# Minibinder variants against a DUF2188 domain-containing protein

The target is a DUF2188 domain-containing protein.

Target sequence: MADTLTAPVSWRSAQRGLWVASADEHPVGIVTEKWTHGFVVTTRTGRNLGTYRSLEEAQGALEASL

Starting binder sequence: SPSKRFAKEIENMSGDELLALFSEVLKSFSKKRAAVEAAGGGASAAERASLEQAFDNLHEILMQLVTVEVANPDDKDLRRRVAEAVSRFIFPP

The predicted pose of the binder on its target:
């Protein structure tokens, strides 16, 4: 039990401007693109992790928070 | 925090309830955003905080909508309505 690895995070481009992160087939967060503000990261618990200049940075921030 | 409490309040809402709430908060957000933009640097701290809270609430509702949508993969009407709601938020008129 003590060394259980977290499930890998997969990403789905649900629609233009919305990406969904899932682990074990359950959503764990989203990234939304605001067309003048960058990429906003929201976790499954509703926590706003901030706004990032690129999708890659936003996705990395979500993954690091899990 | 207010965001964590709001997330708990919507956690058990149905897709229909979440969509209705999203629409209501989006109208309020759009109004607040327009007012802050019109004021430029003149918007008060309270006005900016209110706008930020509405923005956070929209993302919390959206996260819950995605969760409900994934849990009900055969409900194509729900999927369509969520996609329309997201589009209105991401690409406002």
């Amino acid at each position: 039990m003590a060394d259980t690895l977290t499930a890998p995070v997969s990403w789905r481009s649900a629609q233009r401007g919305l990406w969904v992160a899932s682990a074990d087939e359950h959503p764990v967060g989203i990234v939304t693109e605001k067309w003048t503000h960058g990429f906003v990261v929201t976790t499954r618990t509703g926590r706003n992790l901030g706004t990032y200049r690129s999708l890659e940075e936003a996705q990395g921030a979500l993954e690091a928070s899990l | 925090s207010p965001s964590k409490r709001f997330a708990k309040e919507i956690e058990n809402m149905s897709g229909d309830e979440l969509l209705a709430l999203f629409s209501e908060v989006l109208k309020s957000f759009s109004k607040k955003r327009a007012a802050v933009e019109a004021a430029g640097g003149g918007a008060s701290a309270a006005e900016r905080a209110s706008l930020e809270q509405a923005f956070d609430n929209l993302h919390e509702i959206l996260m819950q909508l995605v969760t409900v949508e994934v849990a009900n993969p055969d409900d194509k009407d729900l999927r369509r309505r969520v996609a329309e709601a997201v589009s209105r938020f991401i690409f406002p008129p």

Every structure and binding effect described here is a computed prediction, not a measurement.

## Met63 to Tyr and Ala83 to Asn

Changing binder Met63 to Tyr and Ala83 to Asn makes predicted binding much weaker. In the starting design, Met63 on helix 3 nestles among target Pro27, Gly29, Ile30, Thr43 and Arg44, while Ala83 on helix 4 forms a backbone hydrogen bond to target Gln15.

The variant cannot be placed reliably on the target. A rigid ring may fit poorly where flexible methionine sits, but either mutation could be responsible. The starting sequence remains the working design.

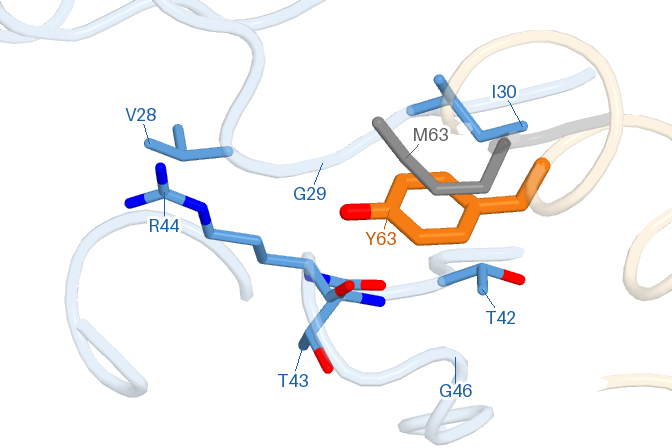
Binder Met63 to Tyr near target Gly29, Ile30 and Arg44, with the old side chain gray, the new one orange and target residues blue. Throughout, dashed lines are the polar contacts of just the one model drawn; a bond that most other predictions lack is treated as absent in the text.

## Glu60 to Val

With Glu60 to Val on helix 3, the binder far outperforms the working design in silico. Both side chains rest against Gly46 in a target loop, so the contacts alone do not explain the gain. Glycine leaves its backbone exposed, and a compact nonpolar group may cover that surface without the cost of partly burying a charge. Val60 is carried forward.

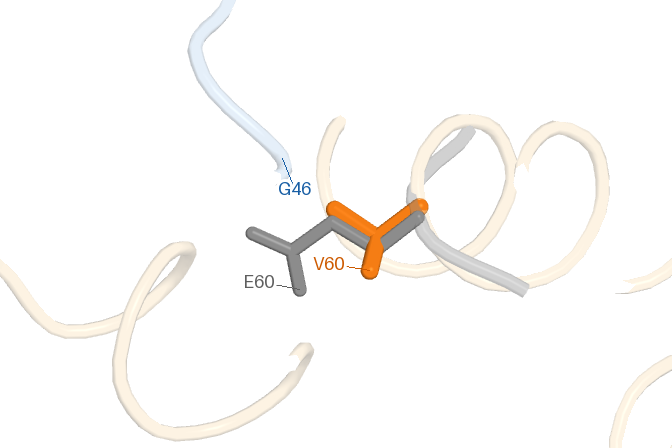
Binder Glu60 to Val beside target Gly46.

## Phe91 to Ser

Predicted binding is reduced when Phe91, in the binder's terminal loop, becomes Ser. The ring lies against target Arg16, whereas serine finds no lasting partner. Elsewhere, binder Pro92 meets target Trp35 and a like-charge approach between binder Arg33 and target Lys34 disappears, but binder Asp56 loses its hydrogen bond to target Asn48. The lost interactions may outweigh these compensations, and Phe91 stays.

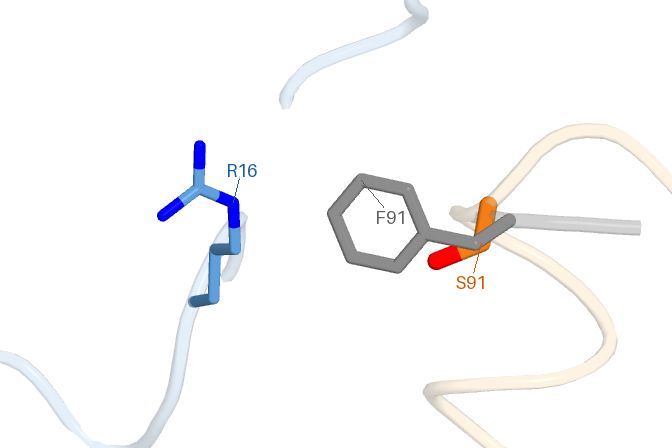
Binder Phe91 to Ser beside target Arg16.

## Met63 to His and Ile90 to Gln

Pairing Met63 to His with Ile90 to Gln in the binder brings a large predicted loss. Beforehand, Met63 fills its site around target Ile30, and Ile90 on helix 4 touches target Gly17. Afterward, no dependable binding arrangement emerges. Both mutations put polar groups in place of nonpolar packing, a plausible cost that cannot be divided between them. Neither is kept.

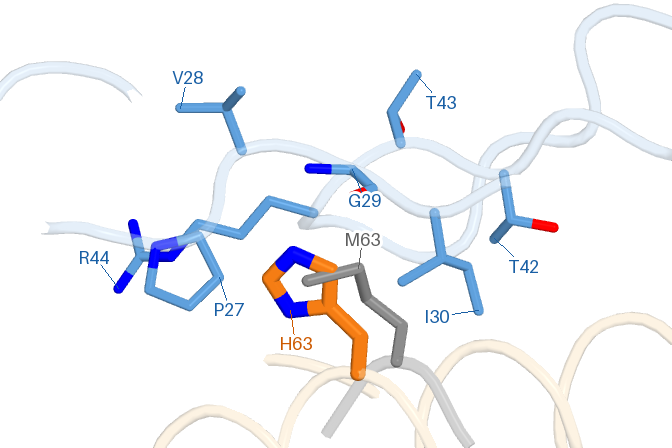
Binder Met63 to His among target Pro27, Gly29, Ile30, Thr43 and Arg44.

## Met63 to Lys

On its own, binder Met63 to Lys underperforms the working design in silico by a wide margin. The variant has no well-defined position on the target, so its contacts cannot be read.

This variant isolates position 63. Lysine is long and flexible like methionine, but it would carry a positive charge into a largely nonpolar site bordered by target Arg44. A similar shape is apparently not enough, and Met63 is retained.

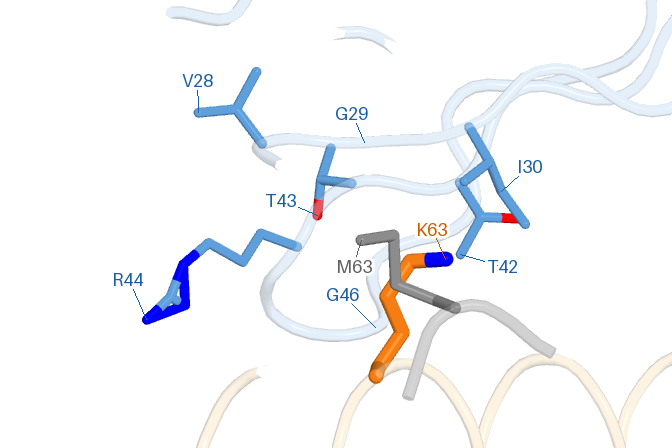
Binder Met63 to Lys near target Gly29, Ile30, Thr43 and Arg44.

## Phe89 to Leu

The predicted effect of Phe89 to Leu, on binder helix 4, is negative. Phe89 both leans on target Lys34 and forms a backbone hydrogen bond to it. Leucine only grazes target Trp35, and binder His59 loses contact with target Val40. Leucine has the same backbone groups, so the ring may help position this end of the helix. The working design keeps Phe89.

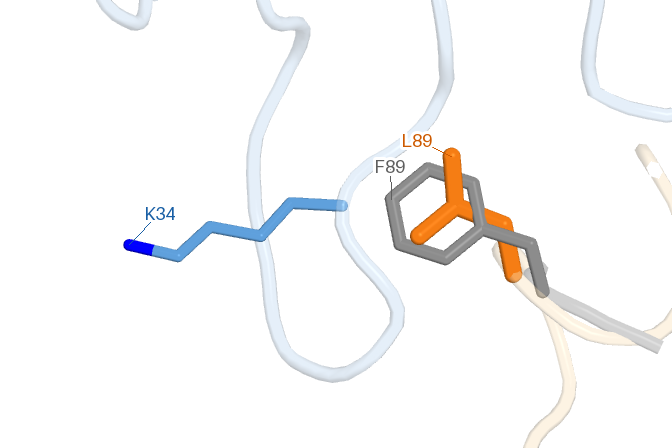
Binder Phe89 to Leu beside target Lys34.

## Asp56 to Ser and Met63 to Tyr

Predicted binding is much weaker with Asp56 to Ser and Met63 to Tyr, both on binder helix 3. The hydrogen bond from Asp56 to target Asn48 gives way to a marginal contact with target Gly46. Tyr63 hydrogen-bonds to the backbone of target Pro27 and keeps most of methionine's neighbors, trading target Thr43 for Val28. Binder Arg33 reaches target Trp35, while binder Phe89 loses its hydrogen bond to target Lys34.

A new hydrogen bond thus does not guarantee a predicted gain. The loss cannot be assigned to either mutation alone, and both are dropped.

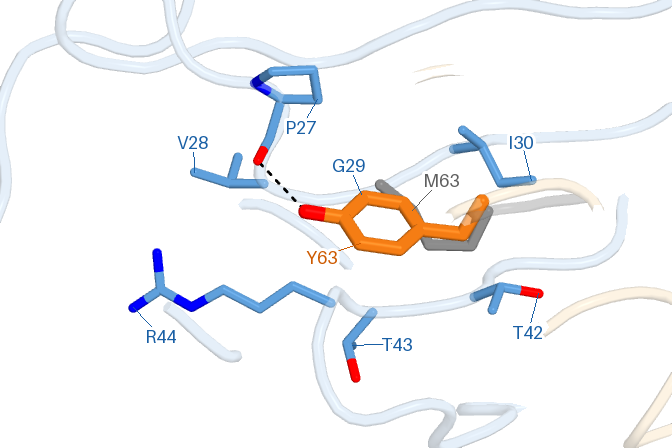
Binder Met63 to Tyr among target Pro27, Val28, Gly29, Ile30 and Arg44.

## His59 to Leu and Val66 to Leu

A variant with His59 to Leu and Val66 to Leu on binder helix 3 shows a large predicted loss. His59 normally hydrogen-bonds to target Thr32 and lies across the strand residues Thr32, Val40 and Thr42. Val66 meets target Val20, Pro27 and Ile30.

No reliable complex is obtained with the two leucines. Leu59 cannot supply the hydrogen bond and Leu66 may crowd its site, but these explanations are not tested separately. The working design is unchanged.

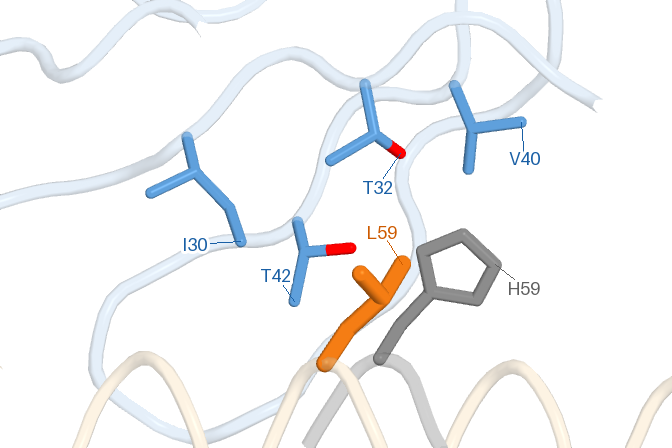
Binder His59 to Leu facing target Ile30, Thr32, Val40 and Thr42.

## Lys4 to Glu

Predicted binding is improved by Lys4 to Glu on binder helix 1. Lysine only brushes target Thr45, whereas glutamate settles against target Arg47. The modelled contact is packing rather than a salt bridge, but a negative side chain plausibly suits an arginine neighbor better than a positive one does. Glu4 joins Val60 in the working design.

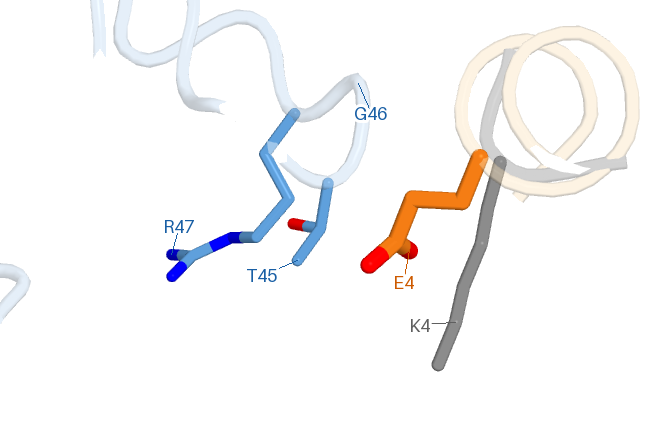
Binder Lys4 to Glu near target Thr45, Gly46 and Arg47.

## Glu4 to Ala

Trimming binder Glu4 to Ala weakens predicted binding. The contact with target Arg47 disappears, leaving only a faint touch on target Thr45. This suggests that glutamate contributes something of its own, through reach, charge or both, beyond removing lysine's positive charge. Glu4 stays.

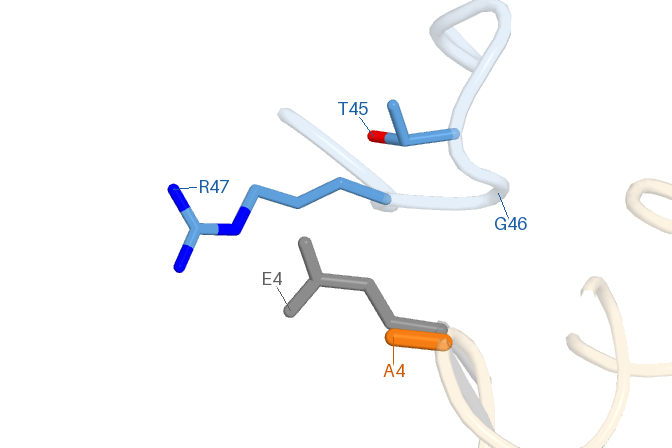
Binder Glu4 to Ala near target Thr45, Gly46 and Arg47.

## Phe55 to Asp and Ile90 to Glu

Together, binder Phe55 to Asp and Ile90 to Glu leave predicted binding essentially unchanged. On helix 3, Phe55 packing against target Lys34 and Val40 is exchanged for a salt bridge to Lys34. Glu90 rests on target Gly17, where isoleucine in the working design only skims Gly17, Thr32, Glu33 and Lys34. Binder Phe89 loses both its packing and its hydrogen bond with target Lys34. Gains and losses may cancel, and neither mutation is adopted.

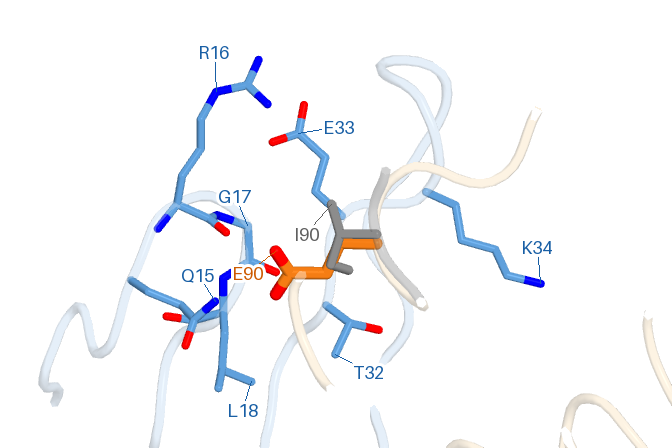
Binder Ile90 to Glu near target Gly17, Thr32, Glu33 and Lys34.

## Thr67 to Val

The predicted effect of Thr67 to Val on binder helix 3 is neutral. Threonine sits at the edge of contact with target Pro27 and Arg44, and valine lies more firmly against Arg44. Exchanging a hydroxyl for a methyl group seems to matter little here. Thr67 remains.

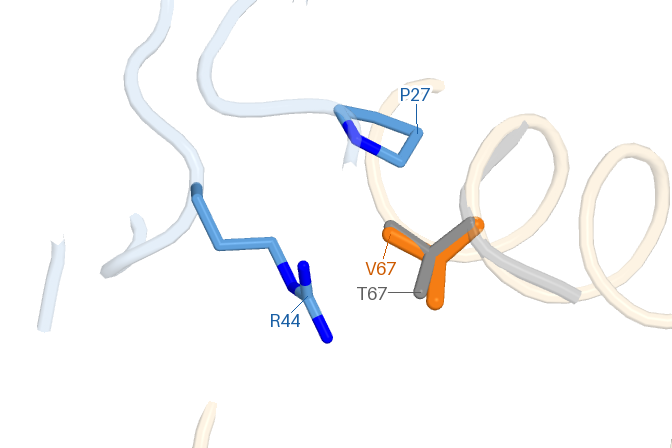
Binder Thr67 to Val beside target Pro27 and Arg44.

## His59 to Ile

Binder His59 to Ile sharply reduces predicted binding. Isoleucine still touches target Thr32 and Thr42 and adds Ile30, but it gives up the Val40 contact and the hydrogen bond to Thr32.

The changes spread: binder Val60 leaves target Gly46, and binder Phe89 leaves target Lys34. A salt bridge from binder Glu52 to target Lys34 and contact between binder Arg33 and target Trp35 do not compensate. Histidine's flat, polar ring probably matches this threonine-bearing surface better than an aliphatic group does, so His59 is kept.

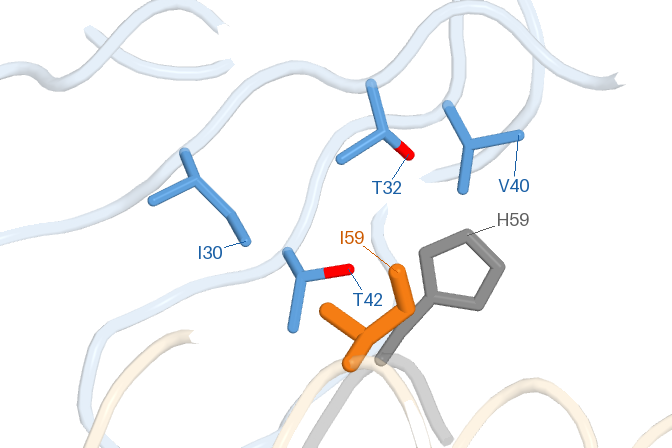
Binder His59 to Ile facing target Ile30, Thr32, Val40 and Thr42.

## Glu4 to Leu and Val66 to Trp

The binder carrying Glu4 to Leu and Val66 to Trp greatly underperforms in silico. In the working design, Glu4 contacts target Arg47, and Val66 fits against target Val20 and Pro27. The variant's placement is too uncertain to interpret. Tryptophan may be too bulky for valine's site, but the loss of glutamate could also contribute. Both mutations are left behind.

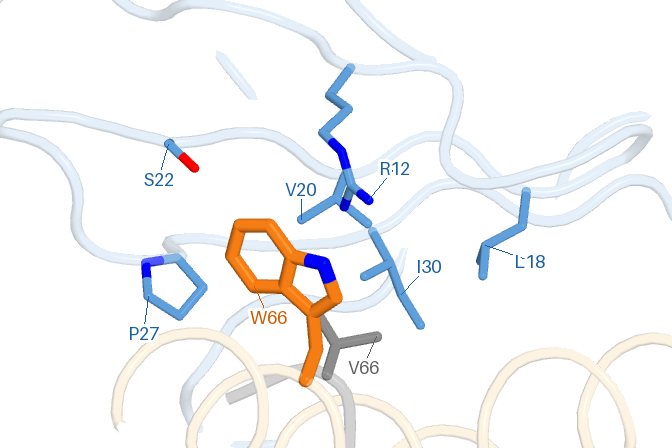
Binder Val66 to Trp near target Leu18, Val20, Pro27 and Ile30.

## Phe55 to Glu and Val86 to Ala

Combining binder Phe55 to Glu with Val86 to Ala gives a predicted gain. Glu55 replaces the ring's packing against target Lys34 and Val40 with a salt bridge to Lys34. On helix 4, Ala86 scarcely reaches target Gln15 and Leu18, which valine contacts directly. Binder Glu69 gains a salt bridge to target Arg12, while binder Phe89 loses its interactions with target Lys34.

The smaller residue at 86 might let the binder settle differently and form the charge pair with target Arg12, although neither mutation is tested alone. Both enter the working design.

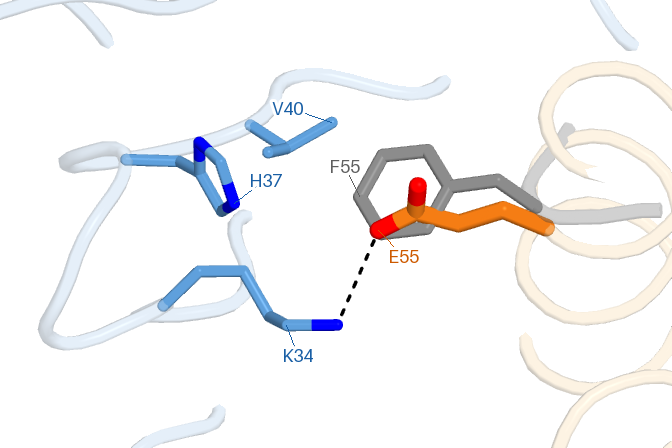
Binder Phe55 to Glu near target Lys34, His37 and Val40.

## Phe91 to Glu

Predicted binding is about the same after binder Phe91 to Glu. The ring lies against target Arg16 and Trp35, whereas glutamate makes no persistent contact. The contacts do not explain why this is tolerated when serine was not. A diffuse attraction to target Arg16 or the changed binder background could account for it. Phe91 is retained.

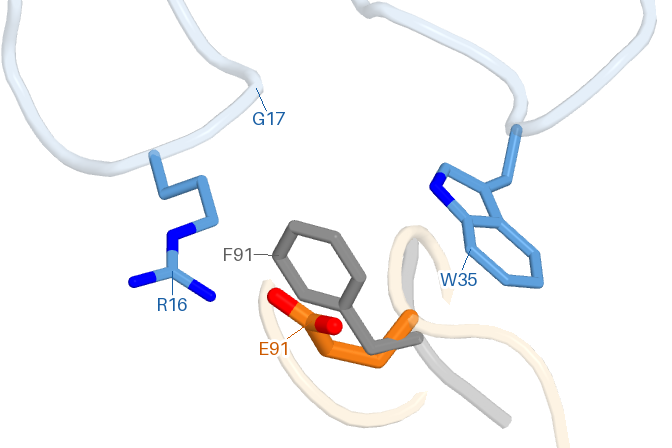
Binder Phe91 to Glu near target Arg16, Gly17 and Trp35.

## The resulting design

The best design overall carries Lys4 to Glu, Phe55 to Glu, Glu60 to Val and Val86 to Ala. Its predicted binding is much stronger than that of the starting design, and its interface is modelled with confidence.

Final binder sequence: SPSERFAKEIENMSGDELLALFSEVLKSFSKKRAAVEAAGGGASAAERASLEQAEDNLHVILMQLVTVEVANPDDKDLRRRVAEAASRFIFPP

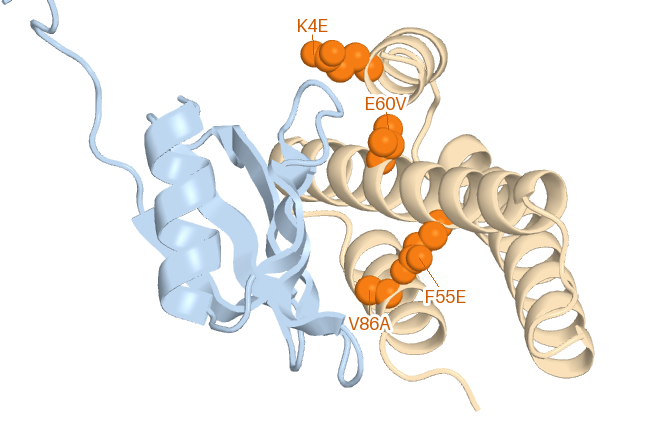
The final complex, with the target pale blue, the binder pale orange and side chains that differ from the start shown as orange spheres.

## What this target wants from a binder

The predictions favor an interface centered on binder helix 3. They prefer flexible, nonpolar Met63 in the site around target Ile30, hydrogen-bonding His59 opposite target Thr32, and compact Val60 over target Gly46. Binder Leu62, Val66 and Val70 extend the nonpolar surface across target Ile30, Val20 and Pro27.

Around this center, the predictions favor acidic side chains near the target's basic ones. Binder Glu4 beside target Arg47 has the most direct support. Binder Glu55 pairs with target Lys34 and binder Glu69 with target Arg12, although that gain is seen only with Glu55 and Ala86 together. Hydrogen bonds link binder Asp56 to target Asn48, and binder Ala83 and Ser87 to target Gln15. At the binder's end, Phe is preferred over Leu at 89 and over Ser at 91, though Glu91 is tolerated.

The predictions argue most clearly against Lys at binder position 63, an aliphatic residue at 59, Glu at 60, and Lys or Ala at 4. Rings at 63 and larger side chains at 66 also look risky, but they appear only alongside other mutations.